The binder covered a largely helical patch on its target, a STAS/SEC14 domain-containing protein from Anaerolineae. Hydrophobic side chains made up much of this surface, with charged and polar ones among them and on nearby loops.

Target sequence: MNVNDYEIEWLTDRVILITWHKSPMDPNVTTAYIRELHEILYSVTEPIFFLSDLRKGRIQDVRALQGLAELTKHKNWGGGASFSQNPLTRIFVDTVRRLAADINTRDGIFLTPEKAIAYLESLEPHITEDIDWNAVLGLNDD

Starting binder, a 76-residue minibinder: MLIKKLRKKYKKTDNPEIKKDLEILIALLEFLEERKKRKKKKSKKKKNSSSAATSPLKDLIAIQDEVQKYLEKLEQ

Modelled complex:
């Protein structure tokens, strides 16, 4: 039985959705994730933007903190927004942001997907305009 | 001090998910304390440096505050 702990999906040629379906118990999953993102960042020719859906899980291996922080310093890391209501998830993500050692980081952690999406739009206007967020995230219309 | 509180809670709780969360937080705080110690040594050598947009001490305090709030809610 194969269970994917995370998924990485291009929503446009400039926007990636990362979904964590559960918190990985196997540290090799975290290593593979960092390697996959590294390969993506080296494969593109312009900055791209990341939305991370952390509602069901997160990376929790402290040994990954530095590697995660280094990814966010890459020239093609255009910016990132994560969302979760879990306080441990918030603490972990905030730690990664601080390790980036760049007070002008283009990354944020939010309580709702709407705020995370708005943050990406604040970094690059119109970057998400072609995305049907209700379909992608299963959000309800008011 | 906060790490000692977390270890005490770890010993008292039977919930394996909470035990795992506490282990992660302890490891996180230990990592940040070690980072602070290393940066403090470098800072003493470079007193005249105007670098560092962020401070390992400020980072540690900020994360300690978040962990303390988590622990307080856990004990409710």
């Amino acid at each position: 039985m194969n269970v994917n702990d995370y998924e990485i999906e291009w929503l446009t040629d400039r926007v990636i959705l990362i979904t964590w379906h559960k918190s990985p118990m196997d540290p090799n999953v975290t290593t593979a994730y960092i390697r996959e993102l590294h390969e993506i960042l080296y494969s593109v020719t312009e900055p791209i933007f990341f939305l991370s859906d952390l509602r069901k899980g997160r990376i929790q291996d402290v040994r990954a903190l530095q590697g995660l922080a280094e990814l966010t310093k890459h020239k093609n890391w255009g910016g990132g927004a994560s969302f979760s209501q879990n306080p441990l998830t918030r603490i972990f993500v905030d730690t990664v942001r601080r390790l980036a050692a760049d007070i002008n980081t283009r990354d944020g952690i939010f309580l709702t997907p709407e705020k995370a999406i708005a943050y990406l739009e604040s970094l690059e206007p119109h970057i998400t305009e072609d995305i049907d967020w209700n379909a992608v995230l299963g959000l309800n219309d008011d | 001090m906060l790490i000692k509180k977390l270890r005490k809670k770890y010993k008292k709780t039977d919930n394996p998910e909470i035990k795992k969360d506490l282990e992660i937080l302890i490891a996180l705080l230990e990592f940040l304390e070690e980072r602070k110690k290393r940066k403090k040594k470098k800072s003493k050598k470079k007193k005249n440096s105007s670098s560092a947009a962020t401070s390992p001490l400020k980072d540690l305090i900020a994360i300690q505050d978040e962990v303390q709030k988590y622990l307080e809610k856990l004990e409710q």

All structures and binding changes described here were computed, not measured in the lab.

In the starting model, binder helix 2 lay across target V62, L65, L88, I91, T95 and L99 and reached target R58 and Q60. Binder helix 3 ran along target P87, I91, D94, T95 and R98. Each new design added swaps to the baseline, meaning the best design up to that point.

## Design 1: L28I+E34A+E66Q

In helix 2, binder L28 rested on target V62, L65 and T95, while binder E34 had no lasting contact. In helix 3, binder E66 touched target I91 and sat near the negative charge of target D94.

This combination was probably a gain in affinity, going by the prediction, and it became the baseline. Binder I28 now met target F92 and T95, and binder Q66 kept target I91 while hydrogen-bonding to target D94. Replacing charge repulsion with a hydrogen bond plausibly helped, though no swap was tested alone.

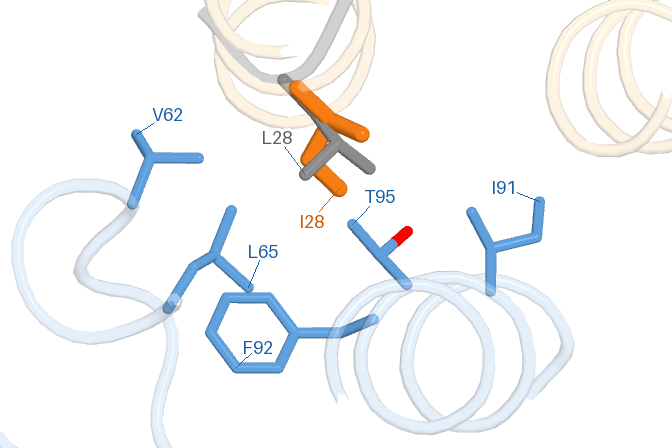
Binder L28I among target V62, L65, F92 and T95, with the old side chain in gray, the new one in orange and target residues in blue. In every panel, a dashed line is a polar contact in that particular model; only those that persist from model to model count as bonds in the text.

## Design 2: I24R+A27V+Q66N

Binder I24 lay against target Q60 and L88, binder A27 against target V62, and binder Q66 against target I91 and D94.

These changes sharply decreased the binder's predicted affinity, and the baseline stood. The binder could not be placed reliably, leaving no new contacts to read. An arginine may have been a poor match for a partly hydrophobic site near positively charged target R58.

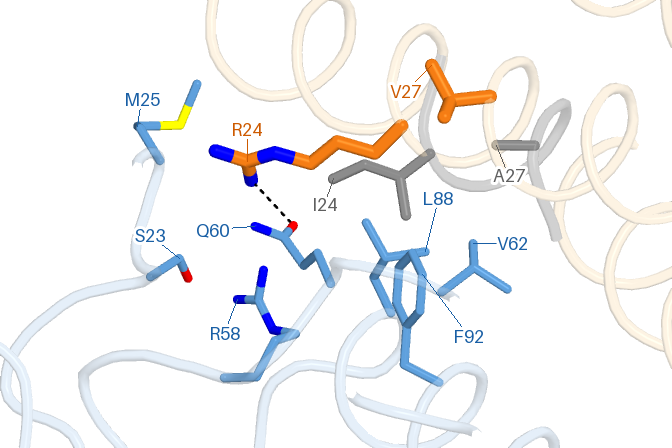
Binder I24R+A27V near target R58, Q60, V62 and L88.

## Design 3: L25V+D59Q+Q66D

Binder L25 touched target L88 and I91. On helix 3, binder D59 formed a salt bridge with target R98, and binder Q66 hydrogen-bonded to target D94.

The swaps weakened modelled binding and were dropped. The shorter binder V25 lost target I91, binder Q59 traded the salt bridge for a hydrogen bond to the backbone of target R98, and binder D66 put a negative charge back beside target D94. Any of these could have outweighed the extra packing gained on target R98 and L99.

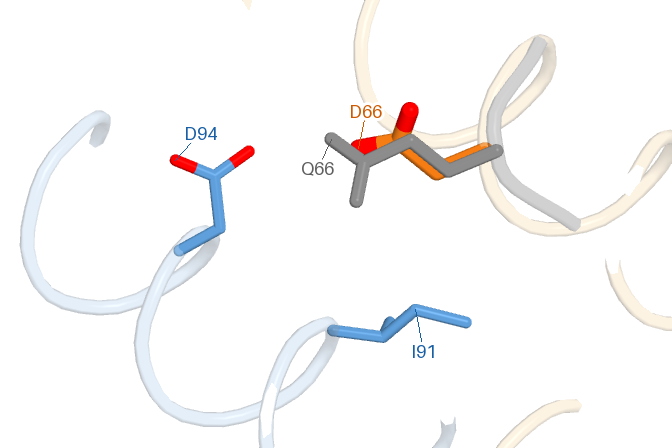
Binder Q66D beside target I91 and D94.

## Design 4: A27Y+I63H+Y70M

Binder A27 contacted target V62. Along helix 3, binder I63 leaned on target D94 and R98, and binder Y70 on target P87.

Relative to the baseline, this set made the predicted interaction far weaker, and it was discarded. No dependable complex emerged. Tyrosine may have crowded target V62, or the polar histidine ring may have fitted poorly where isoleucine had been.

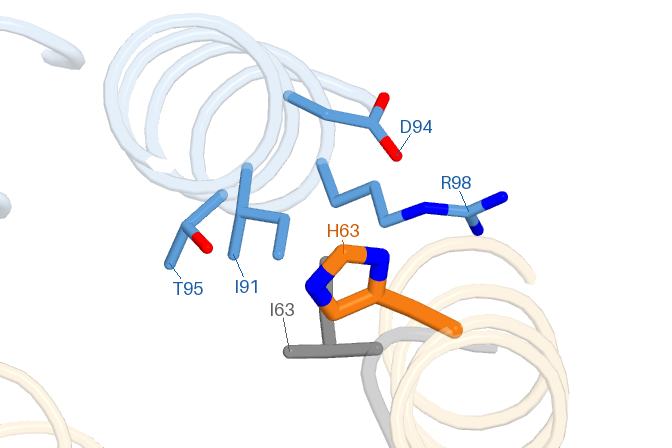
Binder I63H laid onto the baseline's pose, with target I91, D94, T95 and R98.

## Design 5: A27G+F31V+S55Q

Binder A27 sat on target V62 and, one turn along, binder F31 covered target L65 and L99. Binder S55 in helix 3 had no regular partner.

These swaps were expected to raise affinity, and all were carried into a new baseline. Binder V31 retained both target leucines, binder G27 only grazed target V62, and binder Q55 brushed target R98 and D102. Smaller side chains may have let helix 2 settle more comfortably, but the contacts did not clearly explain the gain.

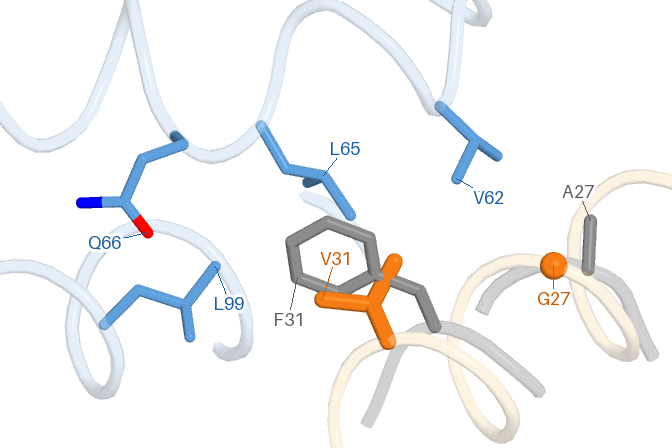
Binder F31V+A27G with target V62, L65, Q66 and L99.

## Design 6: K20R+D21E+T54K

Binder K20 touched target Q60, while binder D21 formed a salt bridge with target R58 and rested on target L88. Binder T54 made no consistent contact.

In the model, the swaps seemed to leave complex formation unaffected, so the baseline stayed. Binder R20 skimmed target M25 and Q60, and binder E21 kept target L88 but lost the salt bridge. That bridge was perhaps worth little, as is common for ion pairs exposed to water.

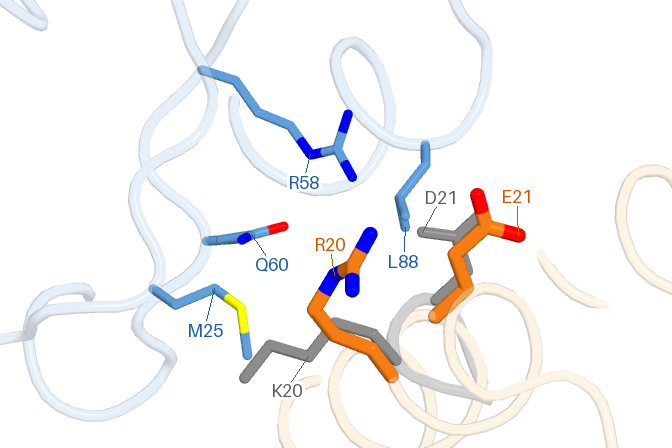
Binder D21E+K20R near target M25, R58, Q60 and L88.

## Design 7: I24Q+I28Y+D59Q

Binder I24 met target Q60 and L88, binder I28 nestled against target F92 and T95, and binder D59 paired with target R98.

The prediction pointed to a large loss in affinity, and the design was set aside. Its placement on the target was uncertain. D59Q had still allowed a defined complex in design 3, which cast suspicion on added polarity at binder position 24 or added bulk at 28.

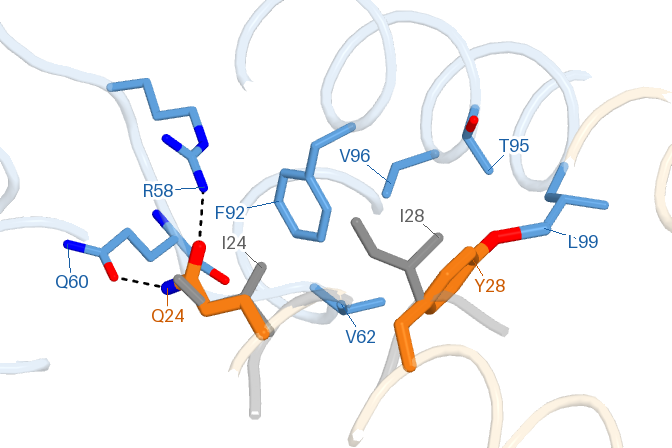
Binder I28Y+I24Q amid target Q60, V62, F92 and T95.

## Design 8: R7K+T13S+K41A

Binder R7 in helix 1, T13 in a loop and K41 in helix 2 all lacked persistent contact with the target.

Changing them did not appreciably alter computed affinity, and the baseline was kept. The replacements did not engage the target either, which likely explained the result.

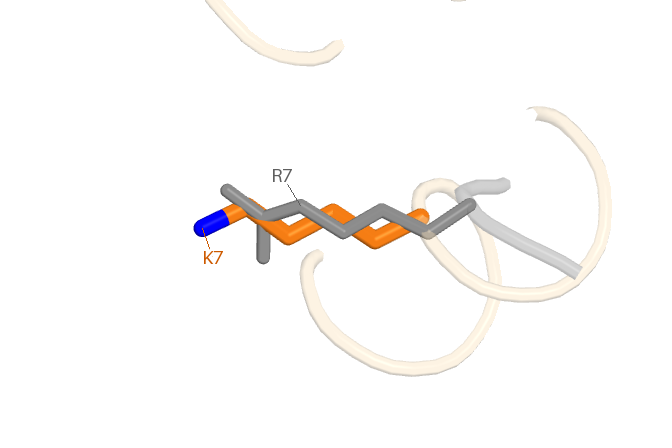
Binder R7K, with no target residue near enough to draw.

## Design 9: L25I+G27L+D59E

Binder L25 spanned target L88 and I91, binder G27 just reached target V62, and binder D59 held its salt bridge to target R98.

The swaps greatly weakened predicted binding and were not kept. With no trustworthy arrangement to inspect, the cause stayed open. Leucine at binder position 27 may have been too bulky, although altered branching at 25 or a longer acid at 59 could also have spoiled the fit.

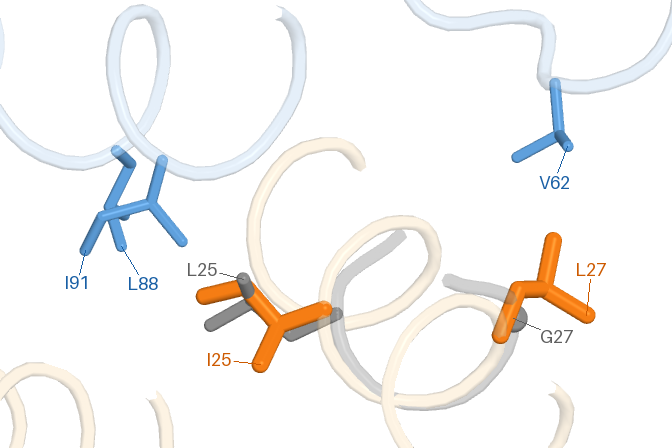
Binder L25I+G27L beside target V62, L88 and I91.

## Design 10: K9Q+D21E+E72D

Binder D21 contacted target R58 and L88, whereas binder K9 in helix 1 and E72 in helix 3 had no stable target partners.

Relative to the baseline, which remained in place, the modelled interaction was neither stronger nor weaker. Binder E21 again touched target L88 without bridging to target R58. As the only interface swap here, it gave cleaner evidence that this bridge was dispensable.

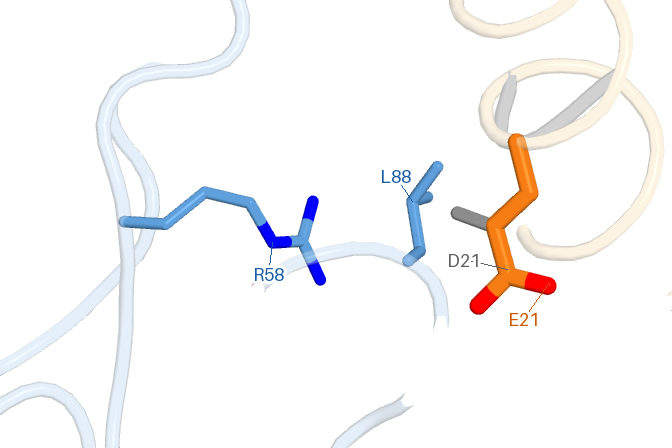
Binder D21E with target R58 and L88.

## Design 11: L25M+R35H+I63L

Binder L25 lay on target L88 and I91. Farther along helix 2, binder R35 hydrogen-bonded to the backbone of target R98, while binder I63 pressed against target D94 and R98.

This trio was expected to lower affinity steeply and was left behind. No clear binding position was found. Histidine probably lacked arginine's reach, and the other swaps preserved hydrophobicity but changed shape, which can matter in tight packing.

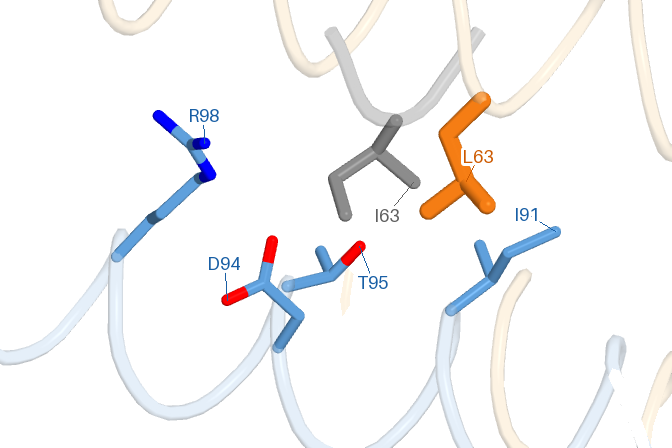
Binder I63L among target I91, D94, T95 and R98.

## Design 12: D21E+I63L+Q66F

Binder D21 engaged target R58 and L88, and binder I63 met target D94 and R98. Binder Q66 touched target I91 and hydrogen-bonded to target D94.

Compared with the baseline, the swaps seemed to strongly disfavor complex formation in the model and were rejected. The new contacts could not be trusted. Since D21E had been tolerated, the likelier causes were the reshaped side chain at binder position 63 or the large phenylalanine at 66, which could not supply glutamine's hydrogen bond.

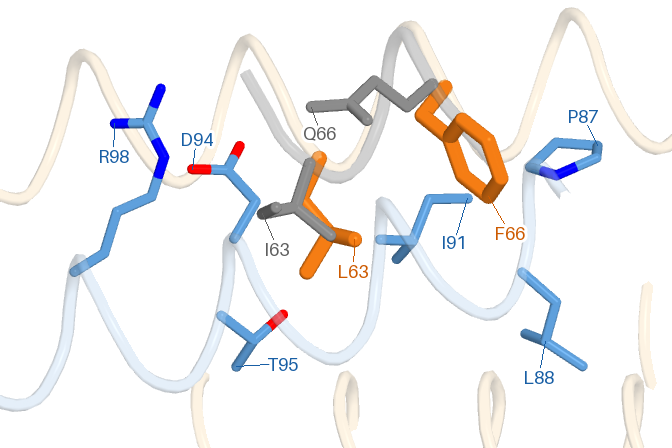
Binder Q66F+I63L laid onto the baseline's pose, with target P87, I91, D94 and R98.

## Design 13: L25T+K58R+V67L

Binder L25 and V67 converged on target I91 from different helices, with the leucine also touching target L88. Binder K58 made glancing contact with target R98.

The computed verdict was a probable large loss in affinity, so the baseline held. The binder had no convincing position on the target. A shorter, polar threonine and a larger leucine may have disturbed the packing around target I91.

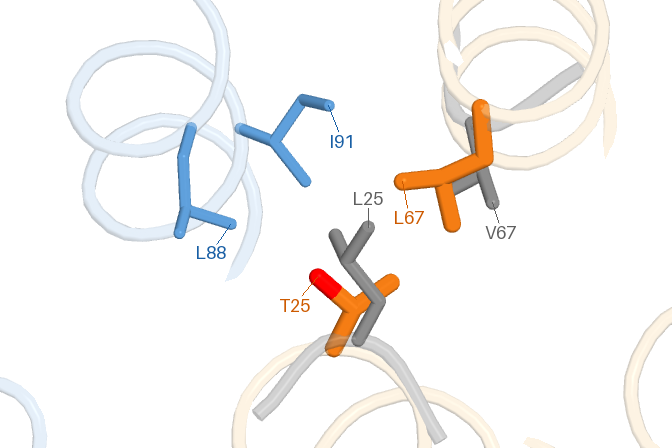
Binder L25T+V67L laid onto the baseline's pose, with target L88 and I91.

## Design 14: K20M+D21E+A62K

Binder K20 rested on target Q60, and binder D21 on target R58 and L88. Binder A62 in helix 3 scarcely reached target R98.

These changes left predicted affinity about the same and were not adopted. Binder M20 contacted target M25 and Q60, binder K62 lay along target R98, and binder E21 retained only target L88. Extra packing at these positions apparently added little.

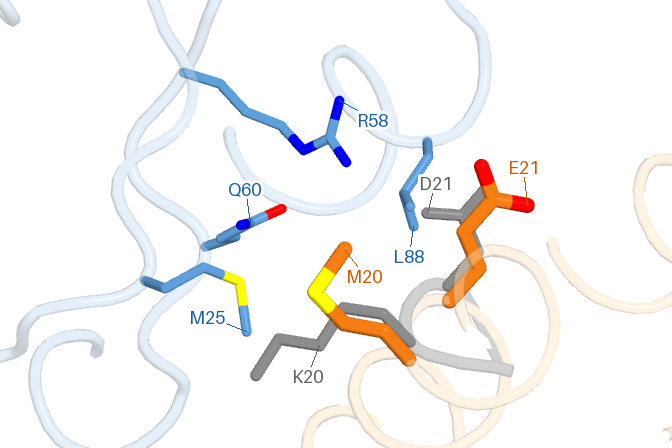
Binder D21E+K20M near target M25, R58, Q60 and L88.

## Design 15: G27D+S50G+Q55K

Binder G27 lightly touched target V62, as binder Q55 did target R98 and D102. Binder S50, in a loop, had no sustained contact.

The swaps had no real effect on modelled binding, and the baseline was unchanged. Binder D27 rested on target V62, while binder K55 met target D102 and hydrogen-bonded to the backbone of target R98. Binder position 27 therefore seemed to have room for a short polar side chain as well as glycine.

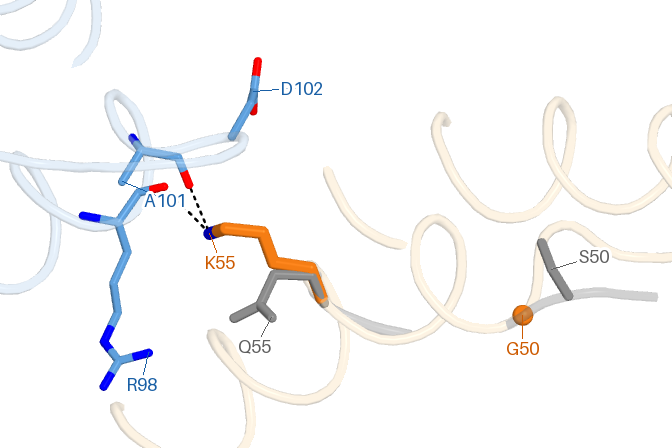
Binder Q55K+S50G with target R98, A101 and D102.

## Design 16: K20I+I24N+L32A

Along helix 2, binder K20 touched target Q60, binder I24 covered target Q60 and L88, and binder L32 sat on target T95.

Relative to the baseline, the predicted interaction became much weaker, and the swaps were dropped. No reliable complex was obtained. Binder position 20 had accepted other residues, so the loss of hydrophobic surface at 24 or 32 was the more plausible cause.

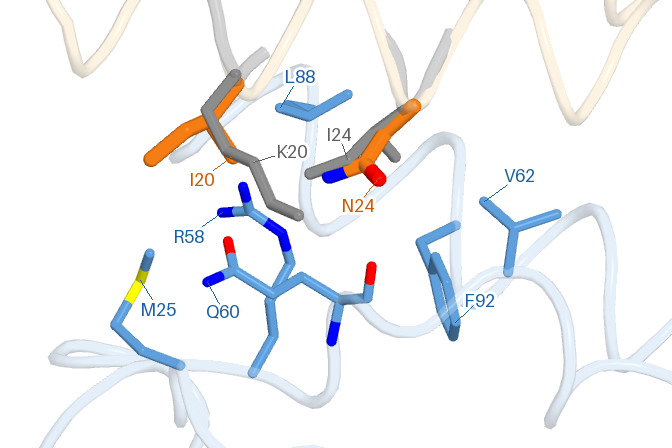
Binder I24N+K20I laid onto the baseline's pose, with target M25, R58, Q60 and L88.

## What the predictions favored

The best design overall was design 5, which carried A27G+L28I+F31V+E34A+S55Q+E66Q relative to the start. It had better predicted binding than the starting binder and a confidently modelled interface.

Final sequence: MLIKKLRKKYKKTDNPEIKKDLEILIGILEVLEARKKRKKKKSKKKKNSSSAATQPLKDLIAIQDQVQKYLEKLEQ

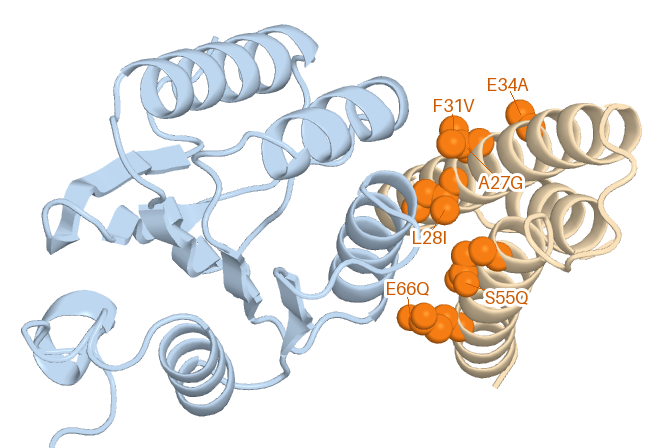
The whole final complex, with the target in pale blue, the binder in pale orange and side chains that differ from the start as orange spheres.

Because swaps always came in groups, the preferences of single positions remained inferences. The predictions favored an aliphatic strip of binder I24, L25, I28, V31 and L32 over target L65, L88, I91, F92, T95 and L99, supported by binder I63 and V67 on the next helix. Beside it, they favored a neutral glutamine at binder position 66 facing target D94, with binder D59 pairing with the side chain of target R98 and binder R35 reaching its backbone. Binder positions 20, 21, 55 and 62 tolerated the alternatives tried.

The changes to avoid were those seen in designs with weaker predicted binding: polar residues at binder position 24, larger hydrophobic ones at 27, an aromatic ring at 28 and an acid at 66. Every design that altered binder L25, D59 or I63 also fared worse, even with conservative swaps, so the predictions favored preserving both shape and chemistry at those positions.